The target is Mini-ribonuclease 3 from Proteinivoraceae.

Target sequence: MEKNKLEQEVPVLALAFVGDAVYDTFIRSMLIKQGKVKPNLLHKRATLYNKAKAQSLAFLKILPFLNDKEKQIAMRGRNVKGNTIPKSATVKEYKNATGLEALIGYLHLARDINRLEEIMNTIVDIIEGEGVEMDYES

Starting minibinder sequence: MKTLEELVEEFLELIREEKDPEIKDDLAESFRIWLLVALTSNFSKPEFEKFFKNVLKDVKEGVKYYKARR

The predicted pose of the binder on its target:
Amino acid sequence: MEKNKLEQEVPVLALAFVGDAVYDTFIRSMLIKQGKVKPNLLHKRATLYNKAKAQSLAFLKILPFLNDKEKQIAMRGRNVKGNTIPKSATVKEYKNATGLEALIGYLHLARDINRLEEIMNTIVDIIEGEGVEMDYES
Amino acid sequence: MKTLEELVEEFLELIREEKDPEIKDDLAESFRIWLLVALTSNFSKPEFEKFFKNVLKDVKEGVKYYKARR
Repeated sequence: MEKNKLEQEVPVLALAFVGDAVYDTFIRSMLIKQGKVKPNLLHKRATLYNKAKAQSLAFLKILPFLNDKEKQIAMRGRNVKGNTIPKSATVKEYKNATGLEALIGYLHLARDINRLEEIMNTIVDIIEGEGVEMDYES
Repeated sequence: MKTLEELVEEFLELIREEKDPEIKDDLAESFRIWLLVALTSNFSKPEFEKFFKNVLKDVKEGVKYYKARR
């Protein structure tokens, strides 16, 4: 789909809806390719990347590296109303996570595969510097 | 028509006046993120003002939404 149509015609919450699935698929595929996680621990390991706190950290850390259009999409996703915030997340964490997912959905639907992969790898690096280490430290 | 300075002061006033600690924390986060976007973007001045007006509008609507549900 053309980037102009995605920006103007697709609700940003719908972009986040797609982005949630794209993000999860990338993480699950990554864990399988790495081969370091026993099958019975795959869900627990994936949750380290998928939880709102992890996505919120990644959102904050990637913003300076986004271009202006990507920043606009991410910010629109963050500021959209209409979602119910899970009890396990703060308002700011959930909103930041939604912004991240909107960006990812946008890049996926725009077929910007190289940029999507670049952004996802950066997200993983950020989370592994914080979230994976936090899990092993407890 | 509000200037950028008036919009910034309006945003800071929203933070200062907010009594709900979780919403106040989110408003502060929103302002910090907006500053980061402002400092790292290549927007023209009119584009930036439009972007900020839209952010502030969305932030105000979000506060009303979350308060109605809390």

All structures and binding effects here are model predictions, and experiments might show something different.

The first mutant puts S41N and F43D into a loop of the starting design, which serves as the template. Binder Ser41 grazes target Asp68 and Lys71, while binder Phe43 rests against target Asp68 and Gln72. Swapped into the template, the pair leaves predicted binding about the same and is not kept. The new Asn41 makes only glancing contact. Binder Asp43 hydrogen-bonds to target Gln72 but brings its negative charge close to target Asp68, so gain and cost may cancel.

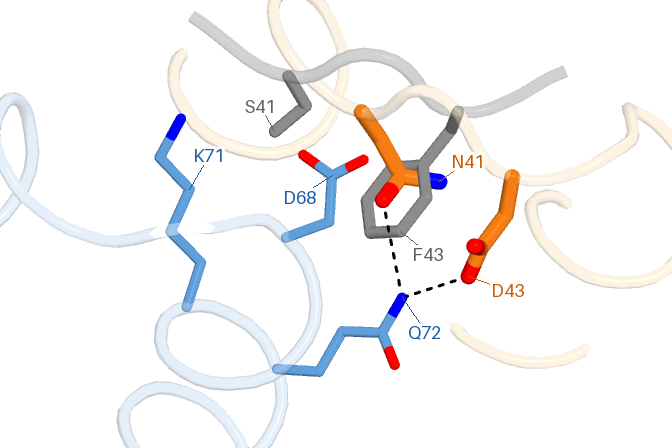
F43D and S41N beside target Asp68, Lys71 and Gln72, with old side chains in gray, new ones in orange and target residues in blue. Here and below, any dashes link polar atoms that lie close in one sampled model; the description keeps to bonds found in a majority of the models.

E29K comes paired with the loop mutation S41T. In helix 2, binder Glu29 lies against target Leu60 and Lys92 and hydrogen-bonds to target Asn96. The pair is predicted to make a far looser binder than the template and is dropped. The mutant cannot be placed reliably on the target. A positive charge beside target Lys92 is a plausible cause, though the two mutations are not separated.

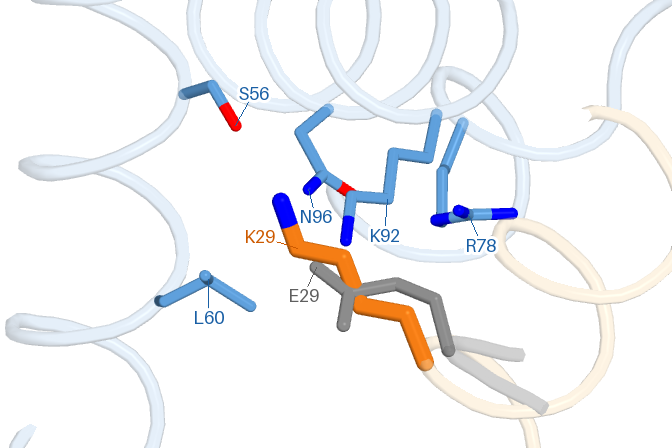
E29K, overlaid on the template's pose, near target Leu60, Lys92 and Asn96.

Y65N alters helix 3, where binder Tyr65 leans on Lys81 and Gly82 in a target loop. Following this mutation, the modelled complex shows greatly impaired binding, so the tyrosine stays. Asn65 only brushes target Lys81, and binder Thr40 loses contact with target Pro64. Asparagine is probably too short to engage the target loop.

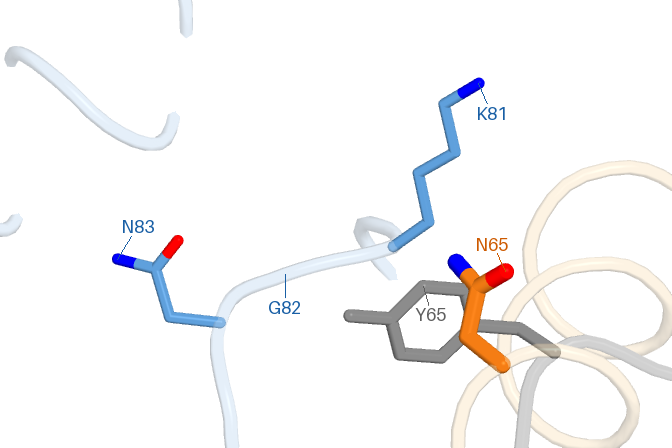
Y65N beside target Lys81, Gly82 and Asn83.

The N42S mutant changes a binder loop residue whose backbone hydrogen-bonds to target Asp68. It is predicted to bind neither more strongly nor more weakly than the template, which remains in place. Ser42 keeps the backbone bond and adds another hydrogen bond to the same aspartate, while binder Val37 loses touch with target Lys71. A contact made through the backbone can often survive a change of side chain.

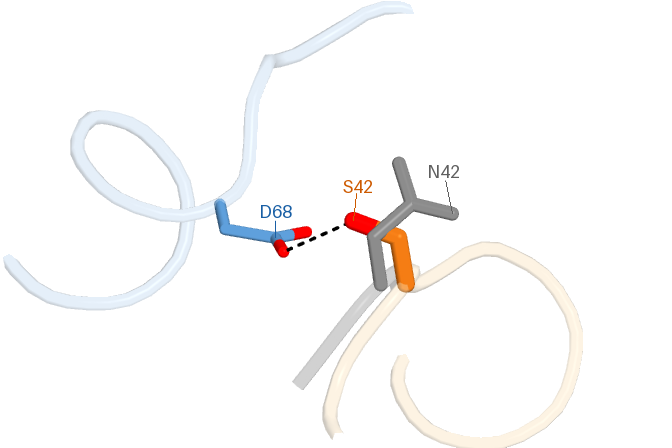
N42S beside target Asp68.

E29D and R32L both fall in helix 2. The first shortens the glutamate that reaches target Leu60, Lys92 and Asn96, and the second replaces an arginine with no steady target contact. Taken together, they appear to disfavor binding in the prediction and are discarded. Binder Asp29 forms a salt bridge with target Lys92 but no longer reaches target Leu60 or Asn96. Length may therefore matter as well as charge, although R32L could contribute.

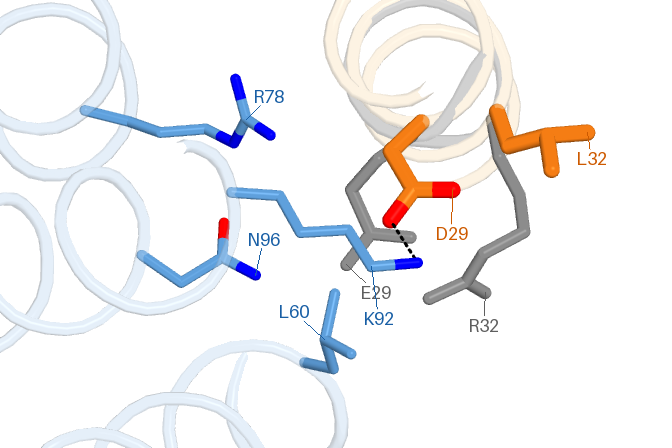
E29D and R32L with target Leu60, Arg78, Lys92 and Asn96.

The next mutant combines E29L with Y65N, replacing the binder's hydrogen-bond partner for target Asn96 and its ring against target Lys81 and Gly82. Predicted affinity stands far below that of the template, and neither mutation is kept. No reliable bound arrangement emerges. Because Y65N is already very damaging alone, this says little about leucine at position 29.

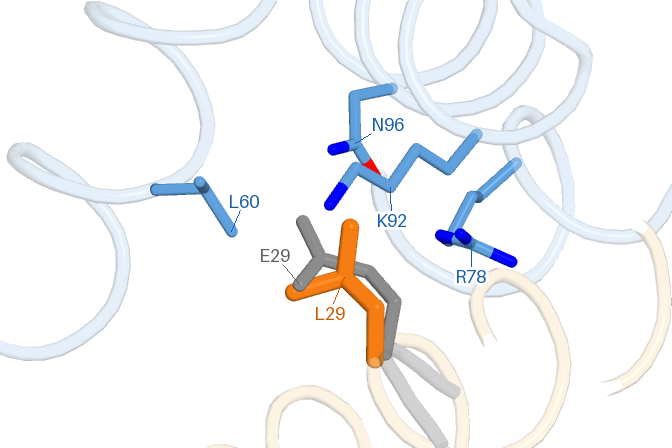
E29L, overlaid on the template's pose, with target Leu60, Arg78, Lys92 and Asn96.

R69Y sits near the end of helix 3, where binder Arg69 just grazes target Thr84. Introduced into the template, it does not appreciably alter computed binding and is left out. Tyr69 has no steady target contact, while binder Glu61 gains a salt bridge to target Lys81. Position 69 seems to contribute little.

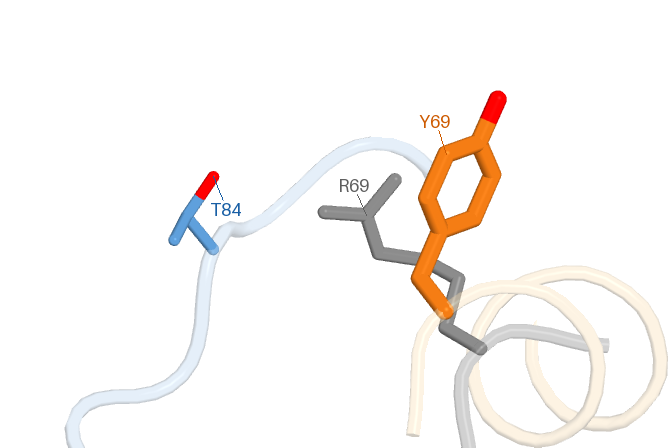
R69Y near target Thr84.

E29F and E61Y exchange two binder glutamates for aromatic residues. Glu29 meets target Leu60, Lys92 and Asn96, whereas Glu61, in helix 3, only skims target Lys81. The pair is expected to make the binder much looser, so the template stands. Without a dependable pose the reason is uncertain, but phenylalanine cannot reproduce the glutamate's hydrogen bond to target Asn96.

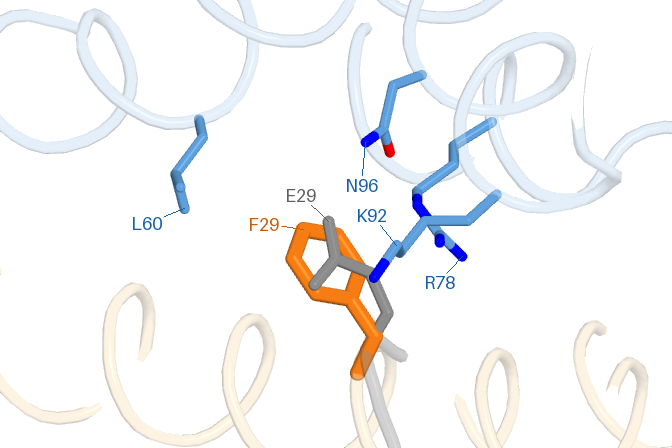
E29F among target Leu60, Arg78, Lys92 and Asn96.

D58L replaces binder Asp58, which sits in helix 3 against target Asn79. Following this mutation, predicted binding is severely impaired, and the leucine is rejected. The binder finds no well-defined position on the target. Leucine branches much as aspartate does but is nonpolar, which suggests that the amide of target Asn79 prefers a polar neighbor.

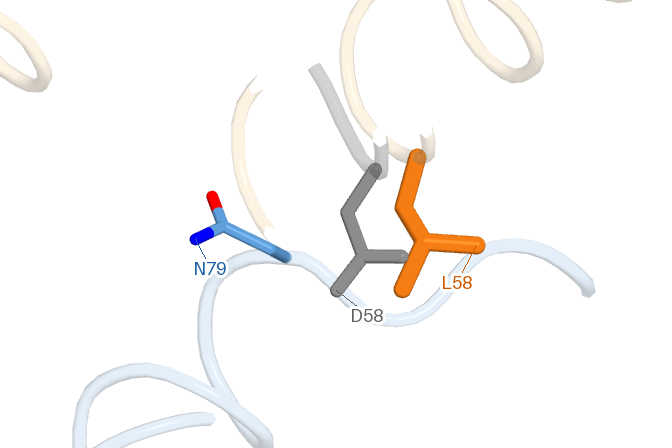
D58L, overlaid on the template's pose, beside target Asn79.

The Y65F mutant removes only the hydroxyl from the binder ring that contacts target Lys81 and Gly82. It is modelled as neither a stronger nor a weaker binder, so the template keeps its tyrosine. Phe65 covers the same target residues, implying that the hydroxyl is dispensable here.

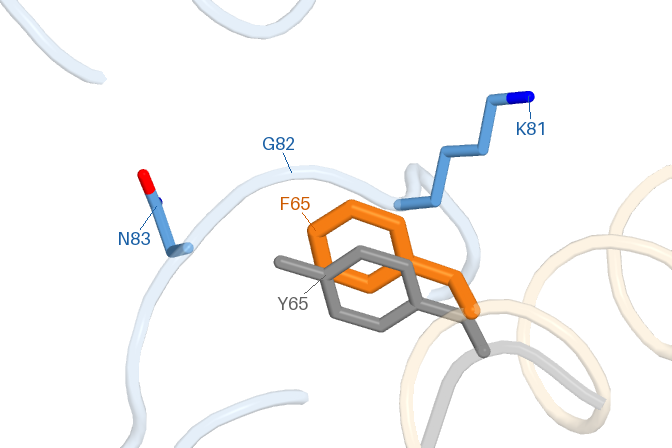
Y65F beside target Lys81, Gly82 and Asn83.

L36E is tried with E61L. Binder Leu36, in helix 2, nestles against target Leu63 and Pro64, and binder Glu61 lightly touches target Lys81. As a pair, the mutations appear binding-neutral in the prediction and are not adopted. Glu36 still contacts target Leu63, and Leu61 remains marginal. Binder positions 36 and 40 both lose target Pro64, while binder Ser30 gains a hydrogen bond to target Asn79. Glutamate's methylene groups may partly stand in for leucine.

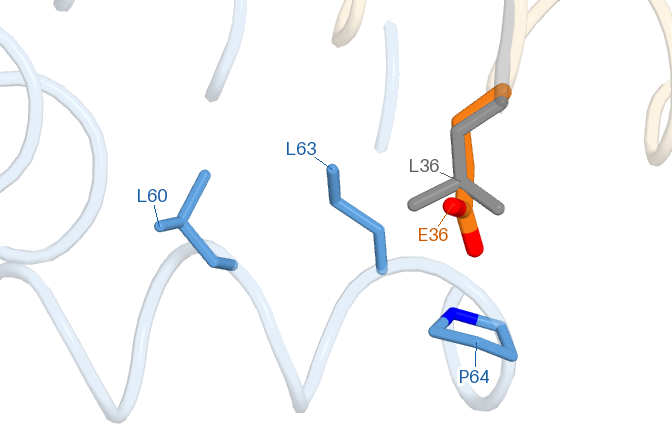
L36E with target Leu60, Leu63 and Pro64.

E29Y and S30Y place adjacent tyrosines in helix 2, where binder Glu29 hydrogen-bonds to target Asn96 and binder Ser30 to target Arg78. Computed affinity falls far below the template's, and the pair is dropped. There is no trustworthy pose to inspect, but two large rings may crowd a closely fitting polar patch.

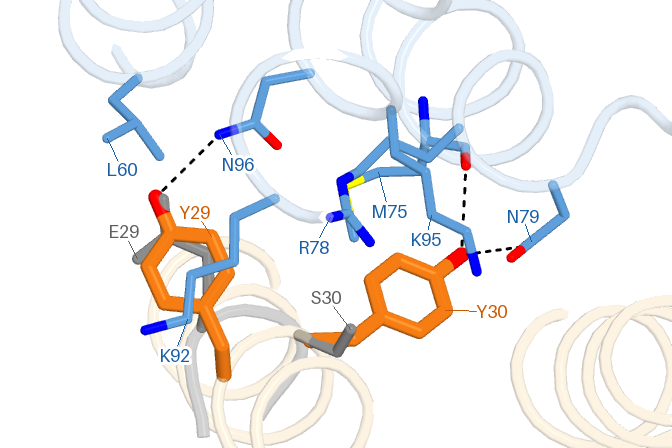
E29Y and S30Y with target residues including Leu60, Arg78, Asn79, Lys92 and Asn96.

D26L also lies in helix 2. Binder Asp26 forms salt bridges with target Arg78 and Lys95 and fits against target Val91 and Lys92. Swapped into the template, leucine sharply impairs predicted binding and is not retained. The mutant has no reliably defined binding mode, probably because a positively charged target patch has lost its negative partner.

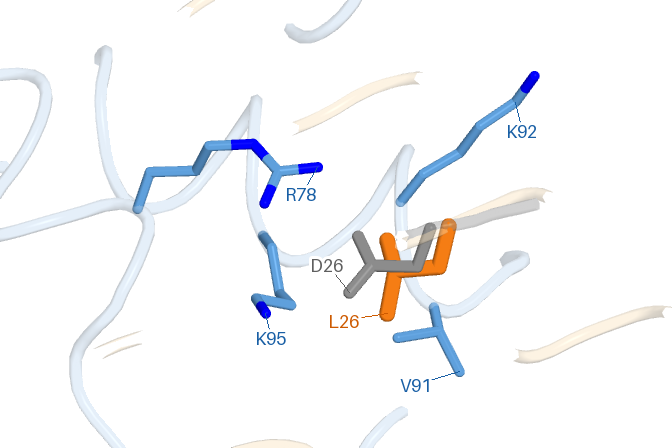
D26L, overlaid on the template's pose, among target Arg78, Val91, Lys92 and Lys95.

S30N and V55E change helices 2 and 3, respectively. Binder Ser30 hydrogen-bonds to target Arg78, and binder Val55 touches target Met75. The pair is predicted to make a tighter binder, which becomes the new template. Asn30 gives up the serine's bond and only brushes target Met75, Arg78 and Asn79. Glu55 contacts target Met75 and Arg76 and hydrogen-bonds to target Asn79, while binder Glu61 gains a salt bridge to target Lys81. The reach and polar tip of Glu55 offer a likely explanation, but neither mutation is tested alone.

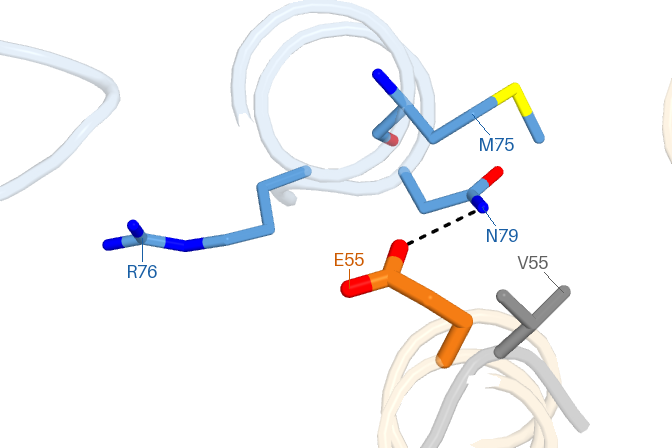
V55E beside target Met75, Arg76 and Asn79.

D58N removes the charge from binder Asp58, which in this template only grazes target Asn79. Following the mutation, the complex shows improved predicted binding, and D58N joins the template. Asn58 settles against target Asn79. Elsewhere, binder Ser41 meets target Lys71, and binder Tyr65 hydrogen-bonds to the backbone of target Gly82. Binder Thr40 loses a hydrogen bond to target Lys71, and binder Glu61 loses its salt bridge. Read alongside D58L, this suggests that the site favors a side chain that is neutral yet still polar.

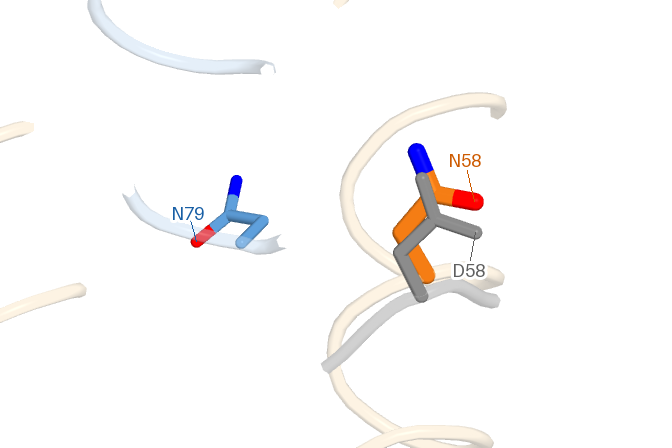
D58N beside target Asn79.

A mutant carrying N42S and Y65E is built from this template. Binder Asn42 holds target Asp68 through a backbone hydrogen bond, and binder Tyr65 lies on target Lys81 and Gly82, bonding to the latter. The mutant is predicted to be neither stronger nor weaker and is set aside. Ser42 and Glu65 preserve both hydrogen bonds. The ring's packing is gone, but binder Glu61 now contacts target Lys81 and forms a salt bridge with it. Glutamate, longer than asparagine, seems able to reach the target loop, and the nearby salt bridge may compensate for the ring.

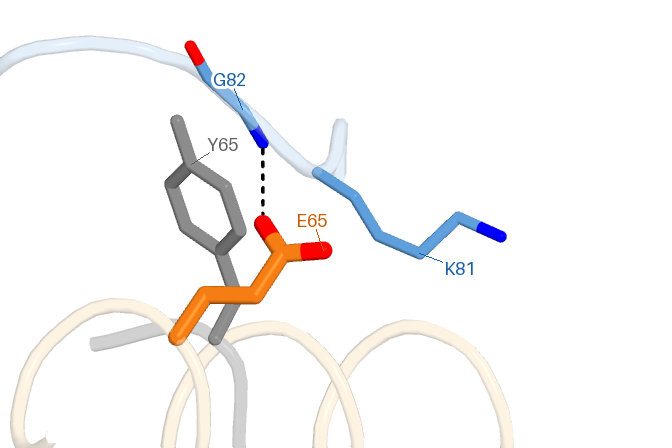
Y65E beside target Lys81 and Gly82.

E22M is combined with E55Y. Binder Glu22, in helix 2, touches target Val91 and hydrogen-bonds to its backbone, while binder Glu55 lies against target Arg76 and bonds to target Asn79. Together, the mutations appear to disfavor modelled binding strongly, so both glutamates stay. Met22 still touches target Val91 and Tyr55 rests on target Met75, but both hydrogen bonds vanish. Binder Ser41, Phe43 and Val59 also lose contacts, although binder Ile33 and Thr40 gain some. The lost polar bonds may explain the drop, with the share of each mutation unknown.

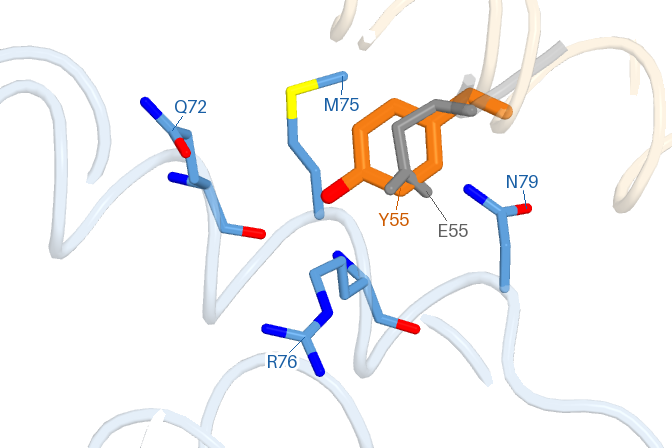
E55Y with target Gln72, Met75, Arg76 and Asn79.

S41N now comes alone, in a template where binder Ser41 sits against target Lys71. Predicted affinity stands far below that of the template, so serine is retained. Asn41 only skims target Asp68 and Lys71, and binder Thr40 loses target Pro64, while binder Ile33, Val37 and Thr40 gain other contacts. These shifts do not readily explain so large a loss. The same mutation was tolerated alongside F43D in the starting design, so its effect seems to depend on the surrounding sequence.

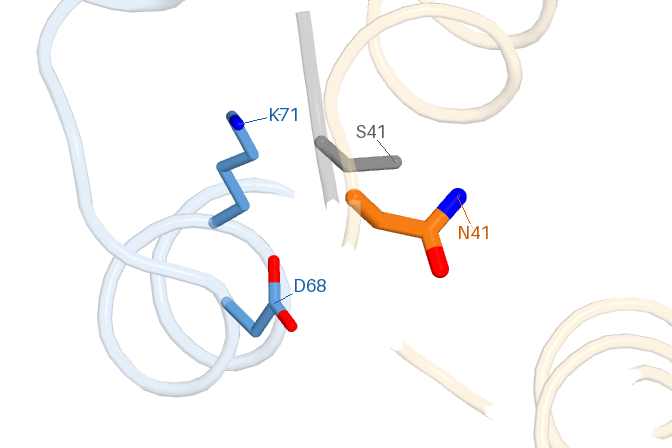
S41N beside target Asp68 and Lys71.

I33Q puts an amide in the middle of helix 2, where binder Ile33 fits against target Leu60, Met75 and Arg78. Placed in the template, it leaves expected binding essentially unaltered and is not carried forward. Gln33 keeps those contacts, adds target Leu63 and hydrogen-bonds to target Arg78 and Asn96. The new bonds may only repay the cost of taking a polar group out of water.

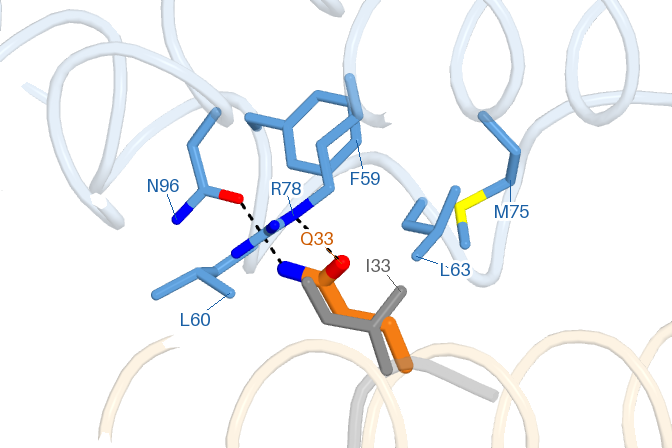
I33Q among target Phe59, Leu60, Leu63, Met75, Arg78 and Asn96.

The best design carries S30N, V55E and D58N. It is predicted to bind far better than the starting design, and its interface is modelled with confidence.

Final sequence: MKTLEELVEEFLELIREEKDPEIKDDLAENFRIWLLVALTSNFSKPEFEKFFKNELKNVKEGVKYYKARR

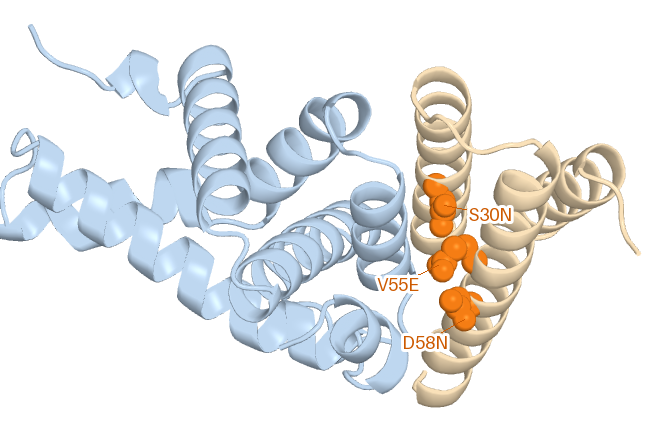
The whole final complex, with the target in pale blue, the binder in pale orange and the side chains that differ from the start as orange spheres.

Against this target, the predictions favor a binder whose helix 2 presents acidic side chains to the basic patch of target Arg78, Lys92 and Lys95. Binder Asp26 is the clearest case, and its neighbor Asp25 adds a salt bridge. Binder Glu29 also looks worth keeping, since every mutant that replaces it fares worse, although each carries a second mutation. Farther along, binder Ile33, Trp34, Leu36 and Val37 cover the nonpolar surface of target Leu60, Leu63, Pro64 and Met75. Glutamine at 33 and, in a double mutant, glutamate at 36 are tolerated without predicted gain.

On helix 3, the predictions favor polar partners for target Asn79: a neutral asparagine at binder position 58, and glutamate at 55 in combination with Asn30 from helix 2, both of which hydrogen-bond to that target residue in the final model. Binder position 65 appears to need enough reach to engage target Lys81 or Gly82, and in the final design loop position 41 does better as serine than as asparagine. The predictions argue against leucine at binder positions 26 or 58, asparagine at 65, and trading the hydrogen-bonding side chains at 22, 29, 30 and 55 for nonpolar or aromatic ones, at least in the combinations tried.